The target is an acetyltransferase: MTEGTLSRLPRENIELPDGCVLRRRSLVSDDAFIDAVAADVEHLGEWLRWAQHPPTREETEGFRAEQDADWDAGRSFVYVLTPPGRRDRVIGGGAMFPNGEEGVLEIGYWVCSPATGRGLATRAAAALTEEGLGLPGVTAMEIHCDRANVRSAGIPPRIGYRLLRVEPDEPQTAAEAGQSMVWRRDGAGPRPLVQAP

The starting antibody Fv, numbered sequentially along each chain, is: VH: QVQLVQSGAEVKKPGASVKVSCKASGYDKDDYITHWVRQAPGQGLEWMGRIALSDGHTKYAPRLQDRVTMTRDTSTSTVYMELSSLRSEDTAVYYCASNIQTDQYWGQGTTVTVSS VL: DVVMTQSPLSLPVTLGQPASISCKSSQSYFLFSGYKYRNWFQQRPGQSPRRLIYQITKRSPGVPDRFSGSGSGTDFTLKISRVEAEDVGVYYCLQRAYHQSLFGQGTRLEIK

Structure prediction before any mutation:
């Protein structure tokens, strides 16, 4: 694998079991993205530094243009999550991106506060995991989250990741403990899902 | 009071190995990562790799990974960087650096000279 | 390959005037972890490097507030609002990915 460039691109739309859709970020309007983040800054900003203020239009347009170019080049893939039958409302997001280890993609995910508690983050993470493992040259997926983020930390074991290590990392938000969990799932056959307590 | 103190200067011949130490004084926990960065004369900084004190997990710069080994001794709060098969272009000042609590600390640097 | 391009490489500045150094990465920093991996370092003549800015905009302890960082996408910038004599030295940007870190080439700041 060259510096995180993939030879085949992932699907631009990934339908989840409940009819929600992970859509390539550029297929959804900037207004829908801005509205979702701006309405939910307190909730999203607890763990996502980029979401601690309402994004400006200029920031959003610039990031989308770069993400679009990165997608086409096979370098990284940013999605937003939309409800069944709607493209004009954002209720969460996700991404797949290289972390520098050959054959490994890392994923991230987030869900807006009105959509929490419904298993959406788990389903989005599972869908991104299967999509990533299906790409040529990808042999493993990773999820990194701060140990204090117990909601996010509960997801990887439910979808077949094993905990490799916990290592120090500088906190990005006041809620983070500065202890990053590294979760990994290899592409060697299916792994049983384990319901976390 | 936290300091990173490195071992003294080394002069080596091509083909030899060098092992540089970096001791964290004034801090006795193992909850940090130590990075190694080198700087050839008149040149910029080059990241070589890093080691986590808690479990010894390492990551190395790809172009050095065949020649660099990092180890640690948690009982003395010391990390070691060993570079093998030395060449003249390995002549540099070698630094360790760690983020401990809220601050970043750098060692004083260790000059390694590789000459025939 | 991730490439870090720093500009300018040489920066003569009059005392008291602003200075700006930019760094461009071939990989966007908007990824979920990108913010924590964009740093600026200063190396004064004869000294070890020190970190000035981390996570794009945060000043390290003891760094004067005339230093500021900003950035979006692949570009990030160090600004010095009023250059002082003690600011002479070489400035490096860094992009730190999970498995490796890459410094920019360095910018030598000098007083005219």
């Amino acid at each position: 694998m060259t510096e995180g460039t993939l030879s085949r691109l992932p699907r631009e739309n990934i339908e989840l079991p409940d009819g929600c859709v992970l859509r390539r970020r550029s297929l959804v309007s900037d207004d829908a993205f801005i509205d979702a983040v701006a309405a939910d800054v307190e909730h999203l900003g607890e763990w996502l530094r980029w979401a601690q203020h309402p994004p400006t239009r200029e920031e959003t347009e610039g990031f989308r243009a770069e993400q679009d170019a990165d997608w086409d080049a096979g370098r990284s893939f940013v999605y937003v999550l939309t409800p069944p039958g709607r493209r004009d409302r954002v209720i969460g997001g996700g991404a797949m991106f290289p972390n520098g280890e050959e054959g490994v993609l890392e994923i991230g995910y987030w869900v807006c506060s009105p959509a929490t508690g419904r298993g959406l983050a788990t389903r989005a993470a599972a869908a991104l995991t299967e999509e990533g493992l299906g790409l040529p040259g990808v042999t493993a997926m990773e999820i990194h989250c701060d140990r204090a983020n117990v909601r996010s930390a509960g997801i990887p074991p439910r979808i077949g990741y094993r905990l490799l290590r916990v290592e120090p990392d500088e906190p990005q938000t006041a809620a983070e403990a500065g202890q990053s969990m590294v979760w990994r799932r290899d592409g060697a056959g299916p792994r049983p899902l384990v319901q976390a307590p | 009071q936290v300091q990173l103190v490195q071992s003294g200067a080394e002069v080596k011949k091509p083909g030899a190995s060098v092992k540089v130490s970096c001791k964290a004084s004034g801090y006795d926990k193992d909850d940090y990562i130590t990075h190694w960065v080198r700087q050839a004369p008149g040149q910029g900084l080059e990241w070589m790799g890093r080691i986590a004190l808690s479990d010894g997990h390492t990551k190395y710069a790809p172009r050095l990974q065949d020649r660099v080994t990092m180890t640690r001794d948690t009982s003395t709060s010391t990390v070691y960087m060993e570079l093998s098969s030395l060449r003249s272009e390995d002549t540099a000042v070698y630094y360790c650096a760690s983020n401990i609590q809220t601050d970043q600390y750098w060692g004083q640097g260790t000059t390694v000279t590789v000459s025939s | 390959d991730v490439v870090m391009t720093q500009s300018p490489l040489s920066l003569p500045v009059t005392l008291g005037q602003p200075a700006s150094i930019s760094c461009k990465s071939s990989q966007s920093y908007f990824l979920f972890s990108g913010y924590k991996y964009r740093n600026w370092f200063q190396q004064r003549p004869g000294q070890s490097p020190r970190r000035l800015i981390y996570q794009i905009t945060k000043r390290s302890p003891g760094v004067p507030d005339r230093f500021s960082g900003s950035g979006s996408g692949t570009d990030f910038t160090l600004k010095i609002s009023r250059v002082e004599a003690e600011d002479v030295g070489v400035y490096y940007c860094l992009q730190r990915a999970y498995h490796q870190s890459l410094f920019g080439q360095g910018t030598r700041l000098e007083i005219k």

All structures and binding outcomes here are computed predictions, not measurements.

## Design 1

Against the target, light-chain Gln27→Ser + Phe32→Gln + Lys58→Tyr makes for a far worse predicted binder. Light-chain Phe32 lies against target Gly94, Ala95, Phe97, Gly108 and Trp110. Glutamine leaves this largely nonpolar patch for target Trp50, and the antibody shifts position.

Light-chain position 27 only grazes the target with either residue, while Tyr58 removes a positive charge near target Arg49, which ought to help. Losing the phenyl ring is therefore the likeliest cause, though the swaps are not tested separately. The starting sequence remains the working design.

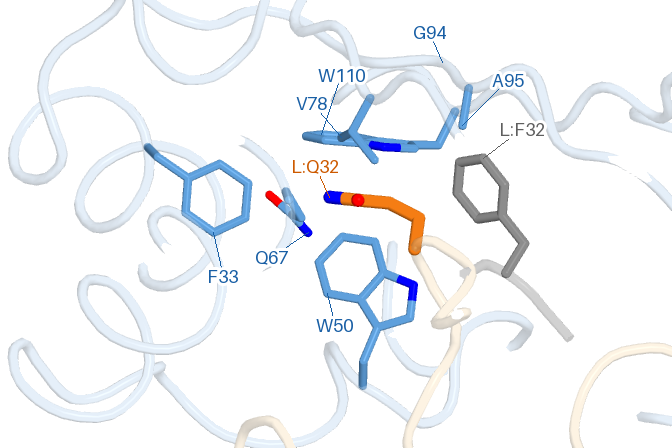
Light-chain Phe32→Gln, with the old side chain gray, the new one orange and target residues, including Trp50, Ala95 and Trp110, blue. In every panel, a dashed line is a polar contact in that particular model; the text goes by what most predictions agree on, which may be fewer bonds.

## Design 2

With light-chain Tyr98→Arg, the binder's predicted hold on the target tightens. Tyrosine rests against target Asn99, His144 and Val182 and hydrogen-bonds to Arg165. Arginine keeps the contacts with target Asn99 and His144, adding a hydrogen bond to His144 and a salt bridge to Glu106.

A long, positive side chain seems to suit this acidic neighbourhood, enough to outweigh the hydrogen bonds to target Arg165 lost both here and at heavy-chain His57. The swap enters the working design.

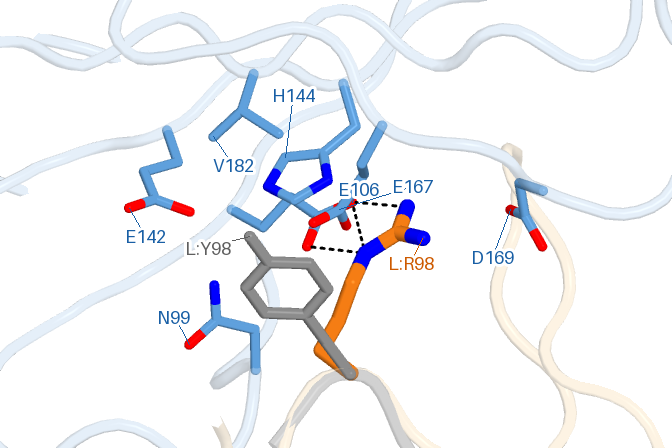
Light-chain Tyr98→Arg among target Asn99, Glu106, His144 and Val182.

## Design 3

If we introduce heavy-chain Arg50→Lys + light-chain Phe30→Tyr, we see looser predicted binding. Heavy-chain Arg50 forms a salt bridge with target Glu167, whereas lysine finds no stable partner. The charge is the same, so arginine's reach and broad hydrogen-bonding group may be what matters.

Meanwhile, the ring at light-chain position 30 moves from target Phe63 to Trp50. Either conservative-looking swap could be responsible, and neither is kept.

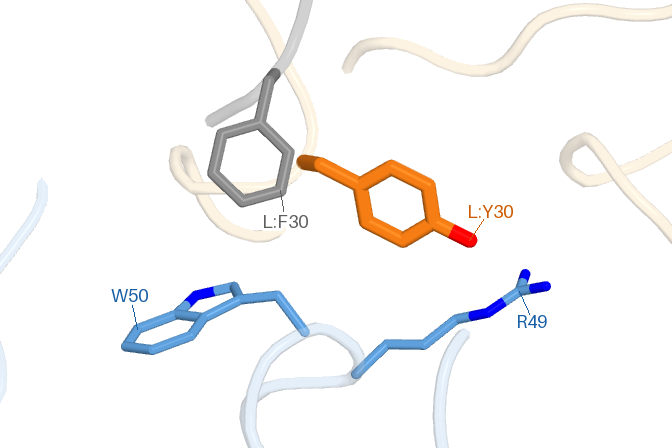
Light-chain Phe30→Tyr near target Arg49 and Trp50, with the old binder overlaid on the new pose.

## Design 4

What heavy-chain Asn99→Gln + light-chain Lys36→Gly + light-chain Tyr37→Arg produces is tighter predicted binding. Light-chain Tyr37 hydrogen-bonds to the backbone of target Glu170. Arginine instead forms a salt bridge with target Asp169 while preserving the contact with Gln172. The other two positions make little contact before or after.

The new charge pair on this acidic loop is a plausible explanation. However, the antibody also shifts, and light-chain Arg51 loses its salt bridge to target Glu170, so no one swap can take the credit. All three are carried forward.

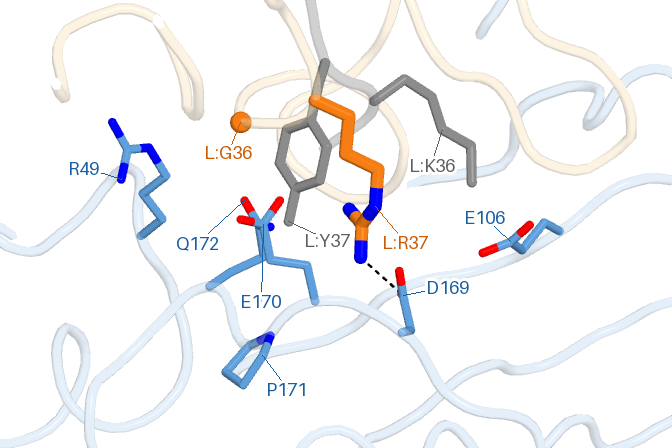
Light-chain Tyr37→Arg + Lys36→Gly beside target Arg49, Asp169, Glu170 and Gln172.

## Design 5

Light-chain Tyr35→Val makes for a worse binder in the prediction. Tyrosine lies against target Arg49, but the short, branched valine makes no lasting contact. Nearby, light-chain Phe32 loses target Phe97, and light-chain Ser28 loses its hydrogen bond to target Asp70.

Although polar contacts appear elsewhere, the large ring seems valuable both for reaching the target and for positioning its own loop. The working design keeps tyrosine.

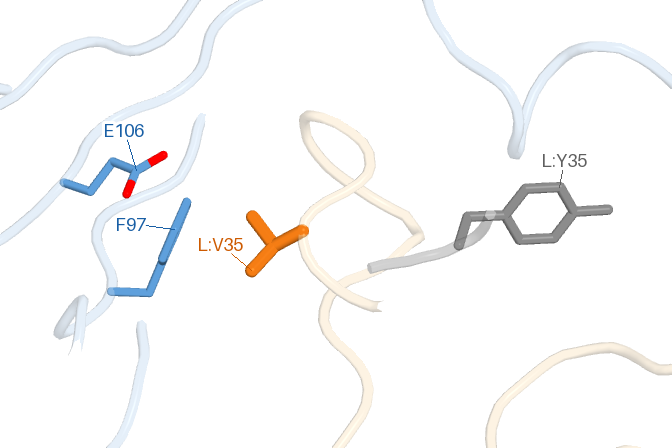
Light-chain Tyr35→Val with target Phe97 and Glu106, the old binder superimposed on the new pose.

## Design 6

With heavy-chain Ile33→Leu + light-chain Leu31→Pro, the modelled hold on the target tightens. Light-chain Leu31 only brushes target Trp50, while proline settles against both Trp50 and Val78. Its neighbours gain too: light-chain Phe30 now meets target Trp50 and Phe63, and light-chain Tyr35 also reaches that phenylalanine.

Proline restricts the backbone and may hold the loop in a shape that fits this hydrophobic surface. Heavy-chain position 33 contacts target Pro168 with either residue, making proline the likelier, though unproven, contributor. Both swaps join the working design.

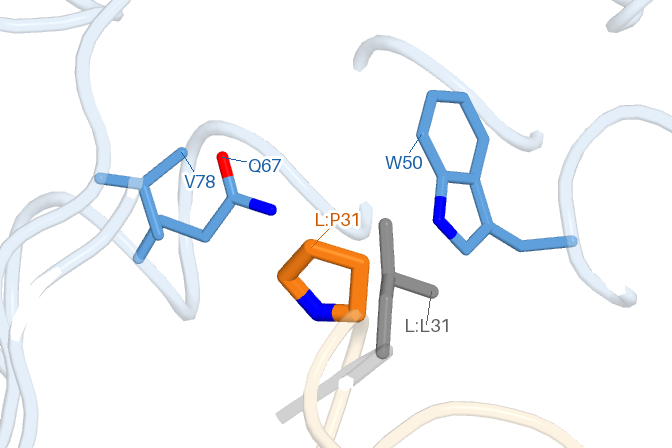
Light-chain Leu31→Pro beside target Trp50, Gln67 and Val78.

## Design 7

If we introduce light-chain Phe30→Ser + Arg98→Glu, we can expect looser binding. Glutamate still hydrogen-bonds to target His144, but it replaces the salt bridge with a negative charge close to target Glu106 and Glu167. Serine gives up the aromatic contacts with target Trp50 and Phe63 and touches Phe97 instead.

Charge repulsion and lost hydrophobic packing could both contribute. We discard the pair.

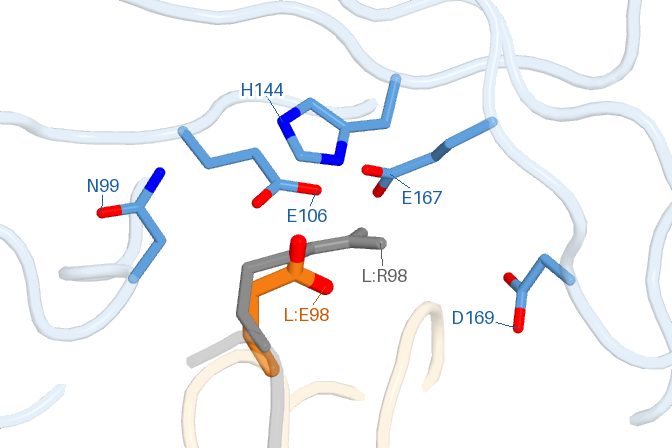
Light-chain Arg98→Glu among target Glu106, His144, Glu167 and Asp169.

## Design 8

What light-chain Ile56→Val produces is essentially unaltered predicted binding. Both side chains only skim target Arg49, so trimming one carbon probably removes little from the interface. Light-chain Ser28 loses some packing against target Glu66 at no evident cost. The working design retains isoleucine.

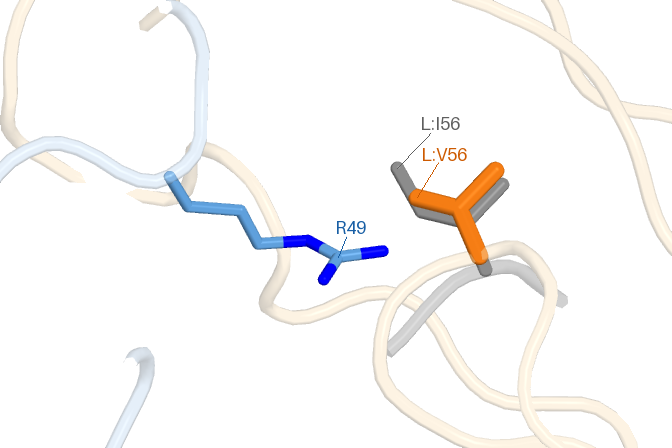
Light-chain Ile56→Val next to target Arg49.

## Design 9

Against the target, heavy-chain Tyr32→Asn + light-chain Pro31→Leu + light-chain Gly36→Pro makes for a worse predicted binder. Restoring light-chain Leu31 removes the packing against target Trp50 and Val78, and light-chain Phe30 lets go of target Trp50 and Phe63. This roughly reverses Design 6, supporting the idea that proline at 31 organizes the loop.

Light-chain Pro36 loses glycine's faint contacts and may also strain the backbone, while heavy-chain position 32 stays marginal. None of these swaps is kept.

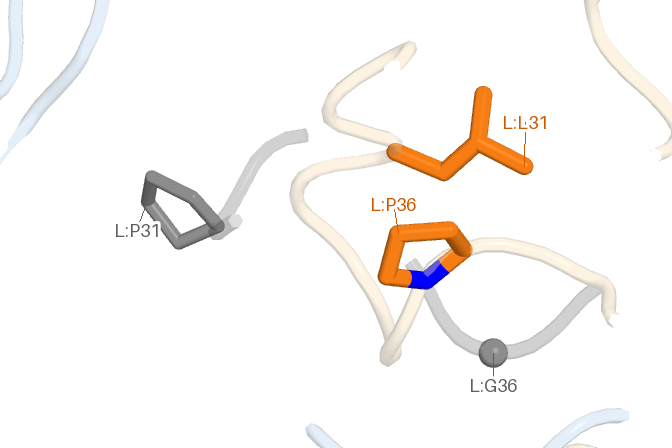
Light-chain Pro31→Leu + Gly36→Pro, with the old binder overlaid on the new pose.

## Design 10

With heavy-chain Asp31→Ser + Leu33→Pro, the computed hold on the target loosens. Serine loses aspartate's glancing contacts with target Pro168 and Gln179, and proline scarcely reaches target Pro168, against which leucine rests.

Heavy-chain Gln101 and Thr102 also come away from target Pro171, and the former loses its hydrogen bond to the backbone of target Ala177. Proline here may disturb the arrangement of neighbouring loops, though its effect is not isolated. The working design stays as it is.

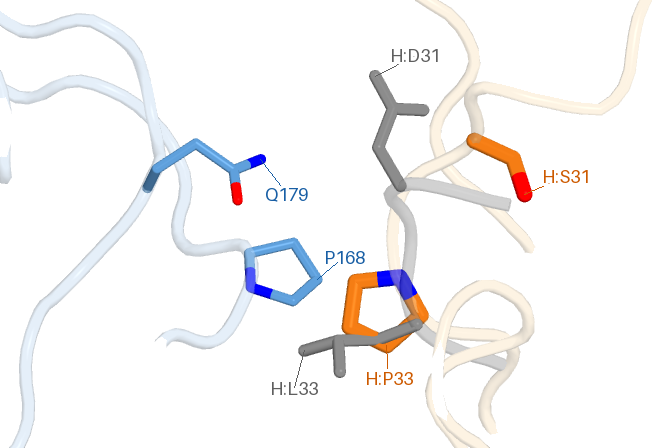
Heavy-chain Leu33→Pro + Asp31→Ser near target Pro168 and Gln179.

## Design 11

If we introduce heavy-chain Tyr32→Glu + Gln101→Leu, predicted binding holds about steady. Heavy-chain position 32 remains at the fringe of target Pro168. Leucine preserves glutamine's packing against target Pro171, but its side chain cannot hydrogen-bond to target Ala177.

That bond may be dispensable, or a new one between heavy-chain Asp31 and target Gln179 may compensate. Neither swap is carried forward.

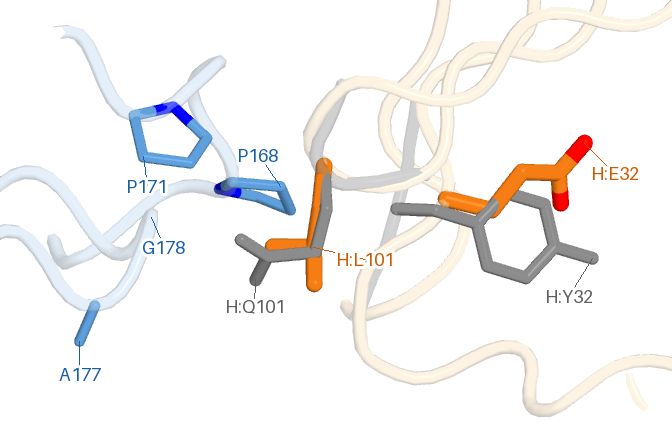
Heavy-chain Gln101→Leu + Tyr32→Glu with target Pro168, Pro171, Ala177 and Gly178.

## Design 12

What heavy-chain His57→Gly + light-chain Arg37→Thr + light-chain His99→Asn produces is far weaker predicted binding. Glycine loses histidine's packing and hydrogen bond with target Arg165. Threonine loses the salt bridge to target Asp169 and the contact with Gln172. Asparagine trades packing along target Asn99, Gly100 and Glu101 for a hydrogen bond to that loop's backbone.

The antibody shifts, and heavy-chain Arg50 parts from target Glu167. Shrinking three contact residues together probably removes too much support, although we cannot apportion the damage. All three swaps are dropped.

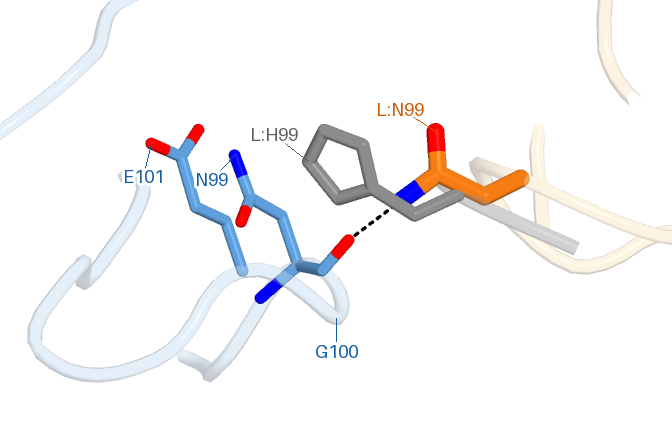
Light-chain His99→Asn beside target Asn99, Gly100 and Glu101.

## Design 13

Light-chain Tyr54→Lys + Arg98→Tyr makes for a binder of roughly unchanged predicted strength. Back at light-chain position 98, tyrosine gives up arginine's bonds to target Glu106 and His144 and leans on target Phe97 and Pro98. At light-chain framework position 54, lysine turns a slight contact with target Glu170 into a salt bridge.

Since Design 2 favors arginine over tyrosine, the new salt bridge may be offsetting the lost one. The working design is left unchanged.

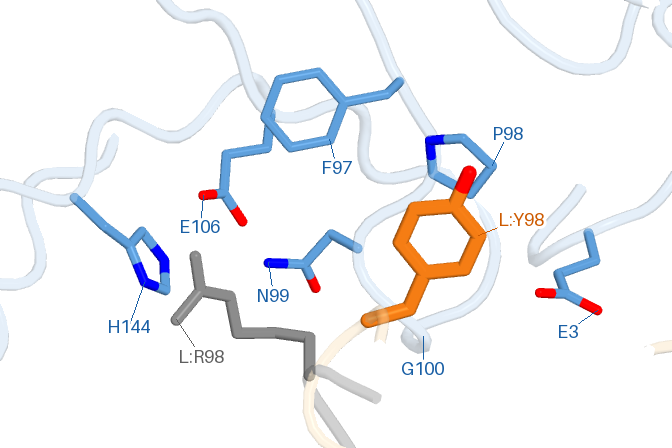
Light-chain Arg98→Tyr among target Phe97, Pro98, Glu106 and His144.

## Design 14

With heavy-chain Leu33→Ser + light-chain Phe30→Leu, the predicted hold on the target is about the same. Light-chain Leu30 keeps the contact with target Phe63 but loses Trp50. Heavy-chain Ser33 hardly reaches target Pro168, but heavy-chain Ala52 now packs there, and the backbone of heavy-chain Asp31 hydrogen-bonds to target Gln179.

These gains may balance the losses, which suggests that Design 10 suffers from more than the removal of leucine. Neither swap is adopted.

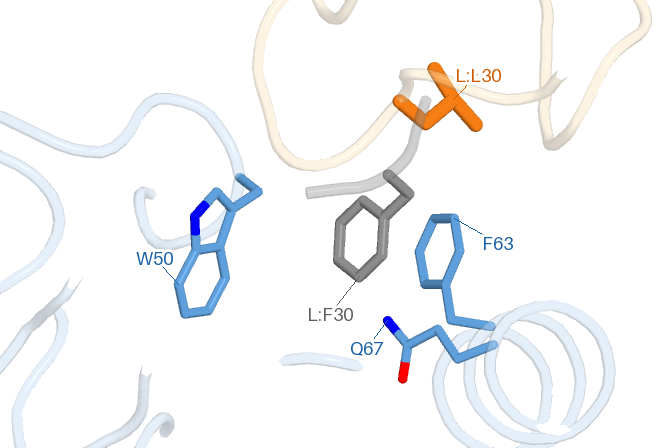
Light-chain Phe30→Leu near target Trp50, Phe63 and Gln67.

## What the predictions favor

The best sequence is Design 6, which is predicted to bind far better than the start, with a confidently modelled interface. It carries heavy-chain Ile33→Leu + Asn99→Gln and light-chain Leu31→Pro + Lys36→Gly + Tyr37→Arg + Tyr98→Arg.

Final design: VH: QVQLVQSGAEVKKPGASVKVSCKASGYDKDDYLTHWVRQAPGQGLEWMGRIALSDGHTKYAPRLQDRVTMTRDTSTSTVYMELSSLRSEDTAVYYCASQIQTDQYWGQGTTVTVSS VL: DVVMTQSPLSLPVTLGQPASISCKSSQSYFPFSGYGRRNWFQQRPGQSPRRLIYQITKRSPGVPDRFSGSGSGTDFTLKISRVEAEDVGVYYCLQRARHQSLFGQGTRLEIK

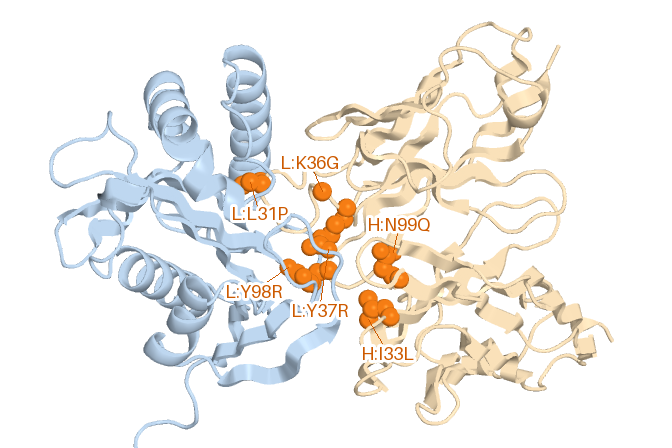
The final complex, with the target pale blue, the binder pale orange and side chains that differ from the start as orange spheres.

The predictions favor a hydrophobic, well-shaped first light-chain loop. Its Phe30, Pro31, Phe32 and Tyr35 together cover target Trp50, Phe63, Val78, Ala95 and Phe97. Aromatic rings appear preferable at light-chain positions 32 and 35, and proline at 31, while 30 can accept leucine in the pairing tried.

They also favor positive charges facing the target's acidic residues: light-chain Arg98 at target Glu106, light-chain Arg37 and Arg96 at target Asp169, and heavy-chain Arg50 and Lys59 at target Glu167. Of these, only Arg98 is supported by a lone swap. Histidine rings add to the interface, with heavy-chain His57 on target Arg165 and light-chain His99 along target Asn99 to Glu101. Heavy-chain positions 33 and 101, on target Pro168 and Pro171, appear more tolerant.

The predictions argue against small or polar replacements in the hydrophobic loop, a negative charge at light-chain position 98, and shortening the contacting arginines and histidines. Proline calls for care: it accompanies a predicted gain at light-chain position 31, but losses at light-chain 36 and heavy-chain 33.